How can a small protein grip a patch where leucine, valine and proline lie beside histidine, arginine and exposed backbone? It has to cover the greasy surfaces without cutting the polar groups off from water or a partner. The patch here belongs to an anti-sigma factor antagonist from Pseudonocardiaceae, and the binder is a nanobody of 117 residues, numbered sequentially along its chain. Every structure and outcome below is computed, and none has been tested in the laboratory.

Target sequence: MTDGNEPPTTRISDSPGSSTVHVELVSNDEGRITLCGEIDHGVAPQLDDALDQLLAEGADRLVVDFQRLSFFDSACISALVRAHARVTERGGTVKLVNVDQYAHRVLQISGLLPLFDIEPET

Starting nanobody: QLQLVESGGGLVQAGGSLRLSCTASGSSYLMGWFRQGPGKEREFVASILVSTGRSYYVDSVKGRFTISRDNAKNTLYLQMNSLKSEDTAVYYCAALTIINGDVYMHWGKGTRVTVSS

Computed backbone of the complex, before any changes:
């Protein structure tokens, strides 16, 4: 029973259910993937799945939205690289939006900035 | 599997120039240069997308360093001009490959650059 008497400090590990990937077809040819919370190896496959869905629906412009992203690691980075490869193989484009200074720095230190059109969060 | 061999490092006076080379044994998706100075963590310097030549530089080297690639020779270059003492580091060639959907990062052994005043 999850009533209000449970101590607030009783923790389960941060669960993948609080972190997720949302997908939306914004137009006939543009898809948006929103990264929410902590995108680690447990969650990063959802980015691949979201892309599968968008490509099956005919999207060739991918926007990845970082606005709700709090953390990401090498698994998320690998998923972003795979997304770039899959989209550009079809002649499409990948744009990252709402990229804050932390996320920009992670992409920079990983050497990945040449892959993406990046729209900073300002 | 992918072999990366750097060359061109050496001792140079401040204000001087060096050109680093990195010969790759095969193709890659993205290539770049990283460096590690004495007592420092490794840092990104420049990278280039192999298919388009689109490149990016860390701010401290913009206007002084140029990354380029000779596709026929599978060779990555770093032209370093107006060198400063803070550029002293071991420079590493790096390459990113995608094989059956898996992403791999490959590193060379590095080449030493020492900038004397």
């Amino acid at each position: 029973m999850t009533d209000g008497n449970e101590p607030p400090t009783t923790r389960i590990s941060d669960s993948p259910g609080s972190s997720t990937v949302h997908v939306e077809l914004v137009s006939n040819d543009e898809g948006r993937i929103t990264l929410c919370g902590e995108i680690d190896h447990g969650v990063a496959p959802q980015l691949d799945d979201a892309l599968d869905q968008l490509l099956a629906e005919g999207a060739d412009r991918l926007v990845v939205d970082f606005q709700r992203l709090s953390f990401f690691d090498s698994a998320c980075i690998s998923a972003l690289v795979r997304a770039h490869a899959r989209v550009t193989e079809r002649g499409g484009t990948v744009k990252l939006v709402n990229v804050d200074q932390y996320a920009h720095r992670v992409l920079q230190i990983s050497g990945l900035l040449p892959l993406f059109d990046i729209e900073p969060e300002t | 599997q992918l072999q990366l061999v750097e060359s061109g490092g050496g001792l140079v006076q401040a204000g001087g120039s060096l050109r680093l080379s990195c010969t790759a044994s095969g193709s890659s998706y993205l290539m770049g240069w990283f460096r590690q100075g004495p007592g420092k963590e490794r840092e990104f310097v420049a990278s280039i997308l192999v298919s388009t030549g689109r490149s990016y530089y860390v701010d401290s080297v913009k206007g002084r360093f140029t990354i380029s690639r000779d596709n026929a020779k599978n060779t990555l270059y770093l032209q370093m001009n107006s060198l400063k003492s803070e550029d002293t580091a071991v420079y590493y060639c790096a390459a990113l490959t995608i094989i059956n959907g898996d992403v791999y990062m490959h590193w060379g052994k590095g080449t030493r650059v020492t900038v004397s005043s």

Swaps are always in the binder. Each candidate is built on the running best, at first the starting nanobody, and is compared with it. Its swaps carry forward only if it becomes the new running best.

What does L49W/Y56T do, given that L49 rests on target H84 and Y56 lies across target Q108, L113 and P114?

It is predicted to weaken binding greatly. The nanobody cannot be placed with confidence, so there are no new contacts to read. Tryptophan may crowd its site, or threonine may be too short to replace the tyrosine ring.

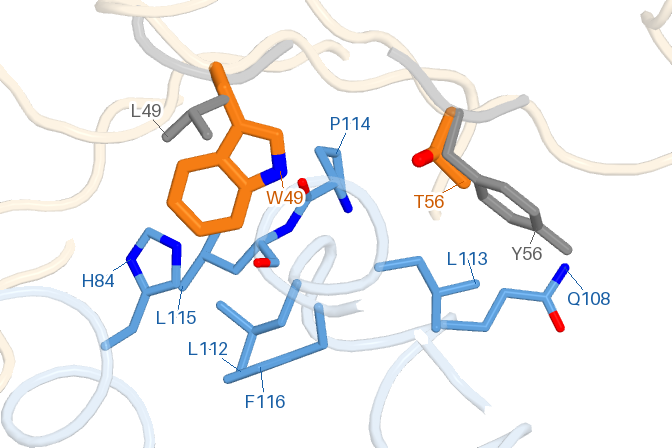
L49W/Y56T is laid onto the earlier design's pose, with old side chains in gray, new ones in orange and target residues, including H84, Q108 and P114, in blue. Dashes in these pictures mark polar contacts in a single prediction; only those that persist from model to model count as bonds in the text.

What about Y56P/G101V, which replaces the same tyrosine along with a glycine that only grazes target R82?

This pair is predicted to be strongly deleterious. P56 keeps target L113 and P114 but loses Q108, and V101 still only grazes R82, although binder L49 gains contact with P114. Proline covers less surface than tyrosine and may also distort the binder's backbone.

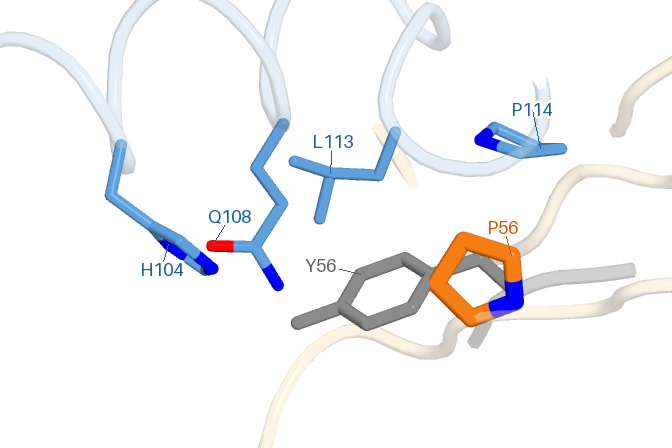
Y56P is shown beside target H104, Q108, L113 and P114.

How does L49D/G101L fare, changing the leucine on target H84 and the glycine at the edge of target R82?

It is predicted to strengthen binding, and it becomes the running best. D49 sits against target P114 and L115, while L101 reaches target R86. Leucine can lie along the hydrocarbon part of an arginine, which may supply the gain, but neither swap is tested alone.

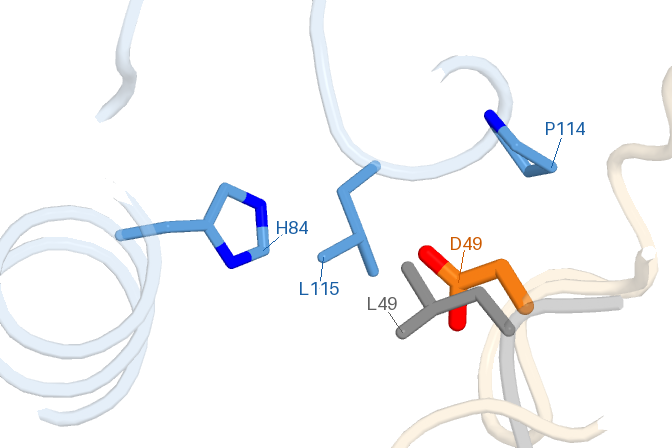
L49D appears with target H84, P114 and L115.

Binder Y29 touches target H84, A85 and L115, with hydrogen bonds to H84 and the A85 backbone, while binder R54 leans on target P114 and bonds to the F116 backbone. What follows from Y29Q/R54K?

The pair is predicted to weaken binding sharply, and no reliable pose emerges. Glutamine lacks a broad nonpolar surface, and lysine keeps the charge without arginine's flat hydrogen-bonding group. Either difference could matter.

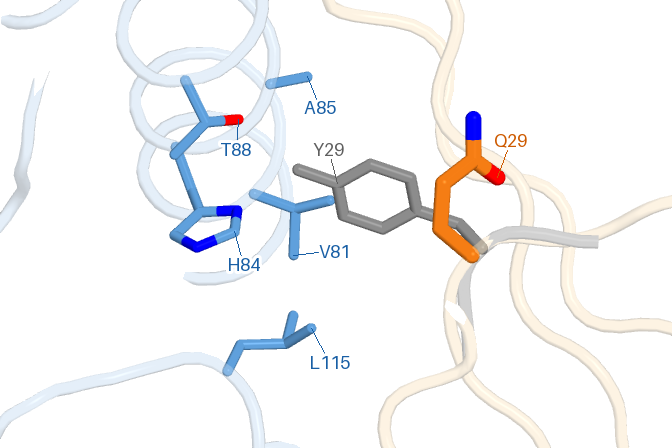
Y29Q is overlaid on the earlier design's pose near target V81, H84, A85 and L115.

With D49 against target P114 and L115, and L101 against target R86, what comes of D49E/L101R?

A large deleterious effect is predicted. E49 keeps only L115, and binder L30 also loses P114. R101 makes a backbone hydrogen bond with target R82 but brings its positive charge close to both R82 and R86, so repulsion is a likely contributor.

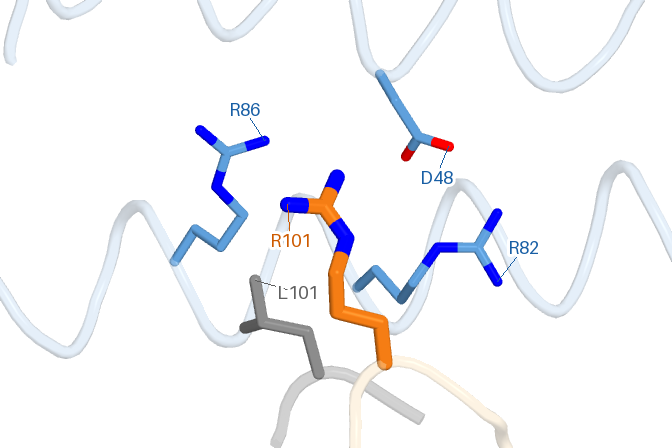
L101R is shown with target D48, R82 and R86.

What happens with Y56R alone, which puts arginine where the ring meets target Q108, L113 and P114?

The swap is predicted to be highly deleterious, leaving the nanobody without a dependable placement. Because nothing else changes, the cost belongs to position 56. A flexible, charged chain is probably a poor substitute for a ring against leucine and proline.

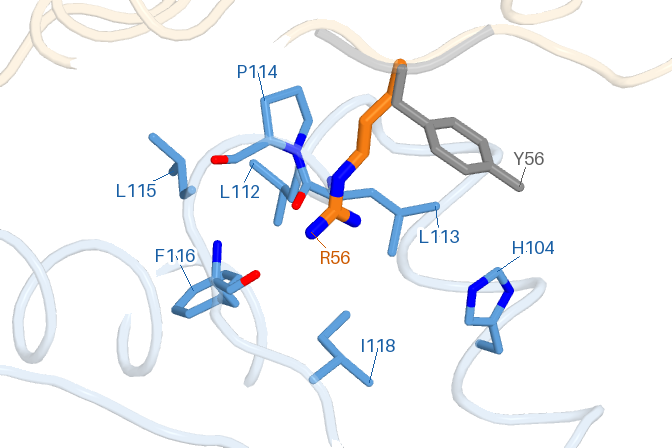
Y56R is laid onto the earlier design's pose among target H104, L113, P114 and F116.

And Y29L, which replaces the tyrosine that covers target H84, A85 and L115 and hydrogen-bonds to the first two?

It is predicted to be beneficial and joins the running best. L29 rests on A85 alone. Elsewhere binder D49 trades target L115 for a hydrogen bond to H84, binder R54 and L96 gain target D117 and L112 respectively, and binder L101 leaves target R86. The tyrosine's hydrogen bonds appear dispensable, and a smaller nonpolar residue may let its neighbors settle better.

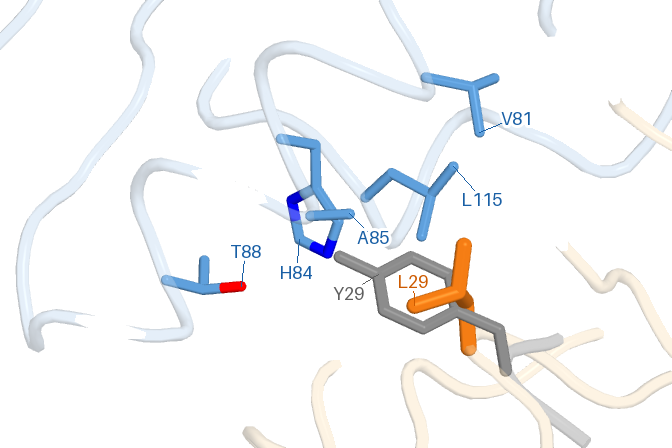
Y29L is drawn with target V81, H84, A85 and L115.

L29 now touches target A85, and Y56 still spans target Q108, L113 and P114. How does L29W/Y56F compare?

It is predicted to weaken binding severely, with no trustworthy pose. Tryptophan may be too bulky at position 29, or the tyrosine hydroxyl may matter at 56; this pair cannot separate the two.

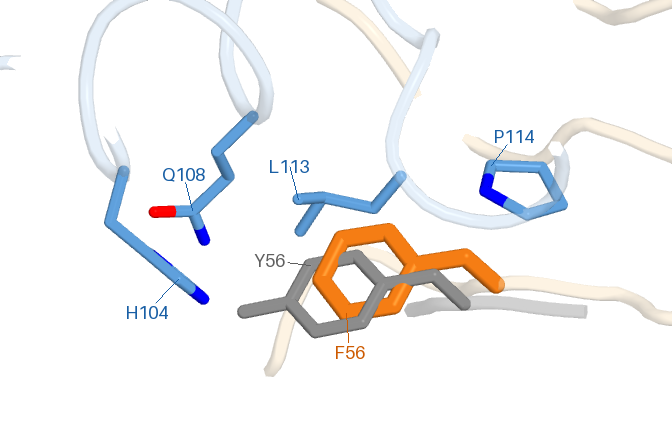
Y56F appears beside target H104, Q108, L113 and P114.

What of L29F/S55R, changing that leucine on target A85 and a serine that just brushes target P114?

The combination is predicted to be strongly deleterious. F29 meets target V81, H84 and L115, while R55 stays at the fringe. Binder R54 no longer lies against target D117, nor binder L96 against target L112. The ring may undo the fit that leucine allowed, though the added charge could share the blame.

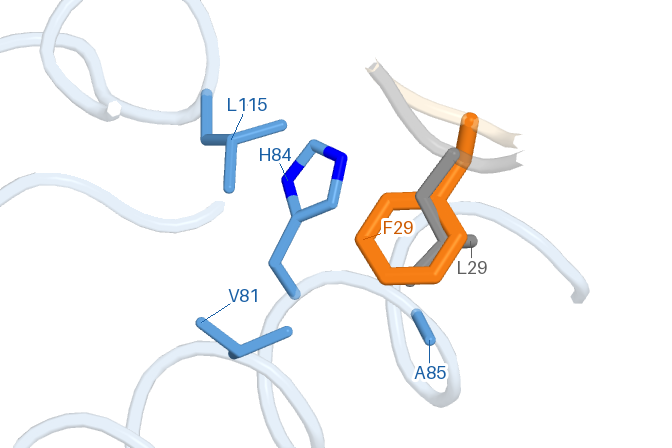
L29F is shown among target V81, H84, A85 and L115.

Binder D49 bonds to target H84 and touches P114, while binder R54 bonds to the P114 backbone and lies against target P114 and D117. What does D49L/R54S bring?

It is predicted to weaken binding. L49 covers H84 and P114, but S54 hardly reaches P114. Binder L29 shifts from target A85 to H84 and L115, and binder L30 and L96 lose target L112. Losing arginine's reach and its charge near D117 is a plausible cause.

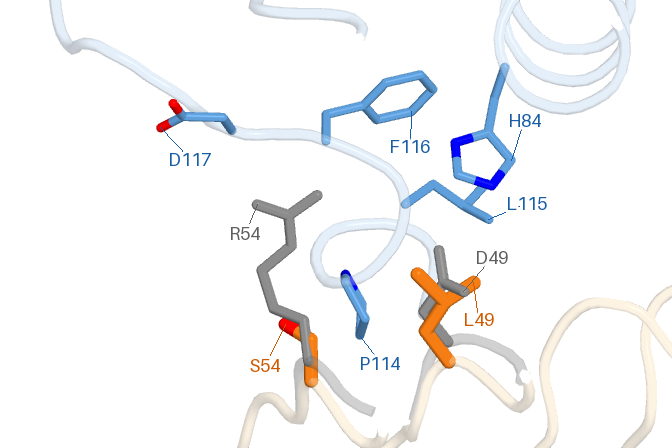
D49L/R54S is drawn with target H84, P114, F116 and D117.

How about L30M/D49I, which alters the same aspartate and the leucine lying on target L112, P114 and L115?

This candidate is predicted to be very deleterious. M30 keeps L112 and L115 but not P114, and I49 touches P114 and L115 without the bond to H84. Binder S47, R54 and L96 also lose packing. Both new shapes are nonpolar, so the area around P114 seems to demand a particular fit.

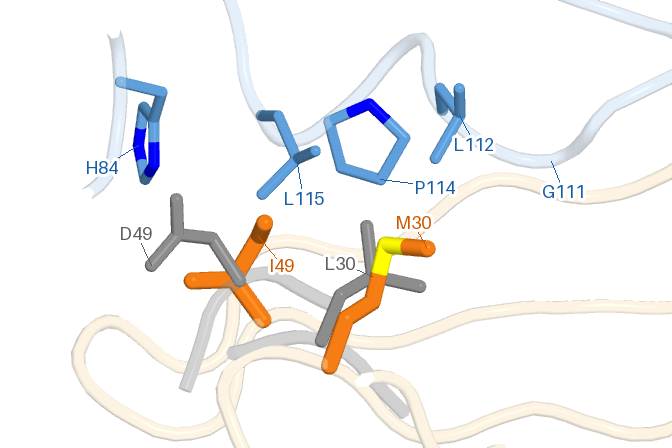
L30M/D49I appears with target H84, L112, P114 and L115.

Binder S47 sits on target G111 and P114 and bonds to the G111 backbone, and binder Y56 covers target Q108, L113 and P114. Where does S47N/Y56M lead?

It is predicted to weaken binding by a wide margin. N47 keeps the hydrogen bond and P114 but no longer nestles on G111, M56 loses Q108, and binder F44 loses target I109. Asparagine may be too large for so close an approach, and methionine may cover less than the ring.

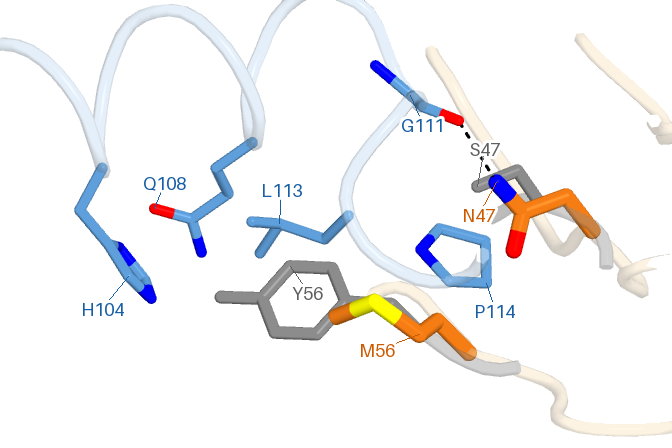
S47N/Y56M is shown near target Q108, G111, L113 and P114.

What results from L30W/Y56E, exchanging that tyrosine together with the leucine on target L112, P114 and L115?

The pair is predicted to be deleterious. W30 bonds to the target G111 backbone and touches G111, L112 and L115, giving up P114, while E56 loses Q108. Binder L29, S47 and L96 each lose a contact too, which suggests that the new bond does not repay the disturbed packing.

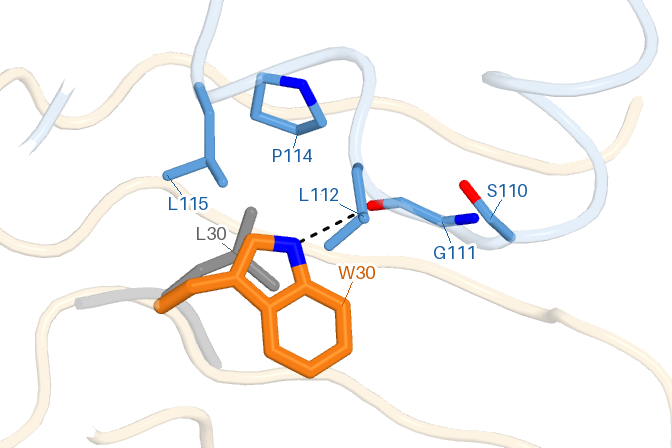
L30W is drawn beside target G111, L112, P114 and L115.

D49 bonds to target H84 and rests on P114, whereas binder Y104 has no lasting contact with the target. What does D49L/Y104S do?

It is predicted to strengthen binding, and both swaps enter the running best. L49 lies on P114, and S104 makes no steady contact either. Binder L29 moves from target A85 to H84 and L115, while binder L30 loses target L112 and binder R54 loses target D117. The contacts do not clearly explain the gain, and neither swap can claim it alone. It does hint that R54S was the costly half of D49L/R54S.

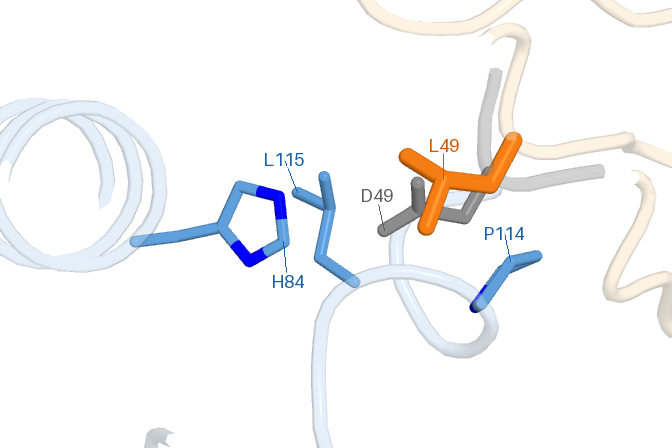
D49L is shown with target H84, P114 and L115.

Binder R54 now leans on target P114 and bonds to the F116 backbone, and binder L96 touches target V81. How does R54G/L96W turn out?

The effect is predicted to be heavily deleterious. G54 scarcely meets P114 and loses the bond. W96 leaves V81 for target L112 and a hydrogen bond to the S110 backbone, and binder I98 slides from V81 to target R82 and A85. Removing the arginine and uncovering part of V81 may both be costly.

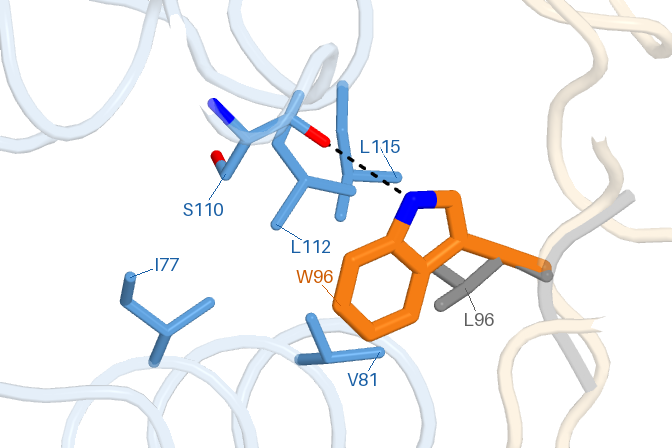
L96W appears among target V81, S110, L112 and L115.

What about S47Y/L49F, where the serine bonds to the target G111 backbone and both old residues touch target P114?

These swaps are predicted to weaken binding greatly, and the nanobody's position becomes uncertain. There is probably too little room for two rings here, especially where serine sits so near the target backbone.

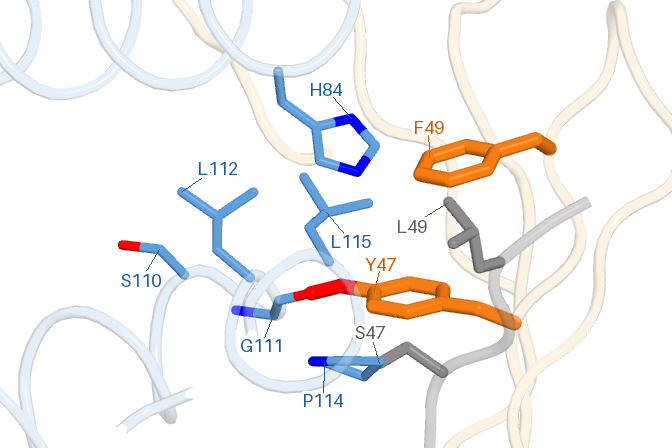
S47Y/L49F is overlaid on the earlier design's pose near target H84, G111, P114 and L115.

What is the effect of V103I, which adds one carbon to the side chain touching target S78 and V81?

It is predicted to be strongly deleterious. I103 touches the same residues, but binder I98 moves from V81 to target R82, and binder L101 loses its backbone hydrogen bond with R82. Although binder L30 regains target L112, the extra bulk seems to push the neighboring loop out of place.

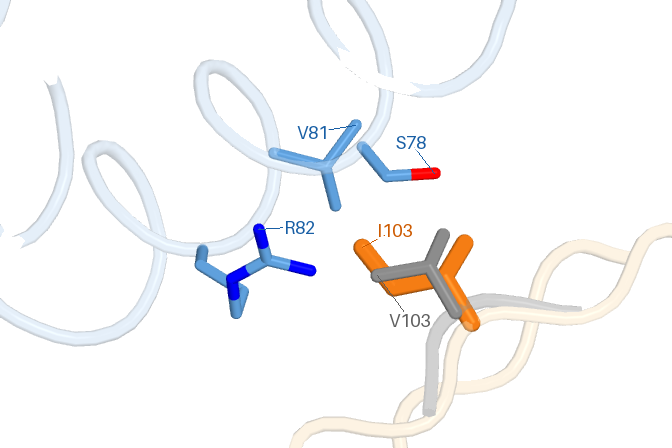
V103I is drawn with target S78, V81 and R82.

And S55Y, at the serine that only skims target P114?

The swap is predicted to be neutral, so the running best stands. Y55 also only skims P114, which suggests that this side chain points mostly away from the interface.

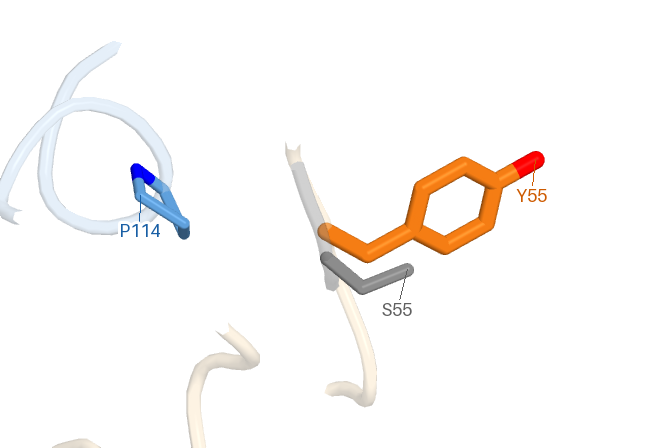
S55Y is shown beside target P114.

Which design comes out best overall?

It is the one reached with D49L/Y104S, and it is predicted to bind far better than the start, in a confidently modelled pose. Since position 49 has returned to leucine, its net swaps are Y29L/G101L/Y104S.

Final nanobody: QLQLVESGGGLVQAGGSLRLSCTASGSSLLMGWFRQGPGKEREFVASILVSTGRSYYVDSVKGRFTISRDNAKNTLYLQMNSLKSEDTAVYYCAALTIINLDVSMHWGKGTRVTVSS

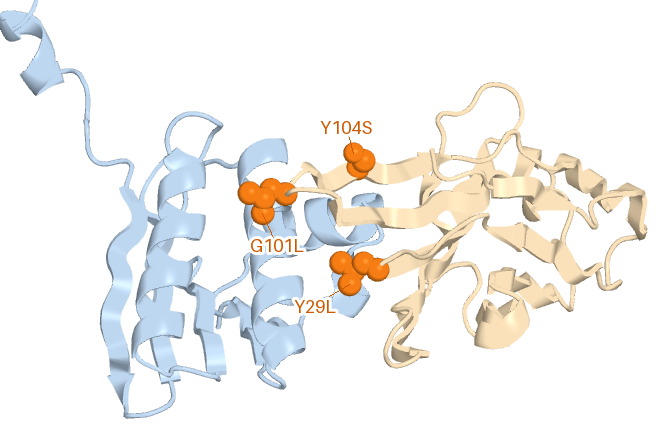
The whole final complex has the target in pale blue and the binder in pale orange, with the Y29L/G101L/Y104S side chains as orange spheres.

What, then, does this target want from a binder?

The predictions favor a close-fitting, mostly nonpolar cover over target P114 and its neighbors. Binder L30, L49 and Y56 meet that proline, binder F44 lies on target I109 and G111, and binder L29 lies on target H84 and L115, where leucine is preferred to tyrosine. Two polar binder residues hydrogen-bond to the target backbone: a small serine at 47 to G111, and a long arginine at 54 to F116. On the target helix bearing S78, V81 and R82, the predictions favor the binder's aliphatic L96, I98, L101 and V103.

They disfavor arginine at binder position 56 and even slightly more bulk at 103, and every candidate that replaces Y56 or R54 fares worse. Less certainly, because the evidence comes from paired swaps, they argue against large rings at 29, 30, 47, 49 and 96, and against positive charge at 101 beside the target's arginines. Binder positions 55 and 104 contribute little direct contact and appear to leave more freedom.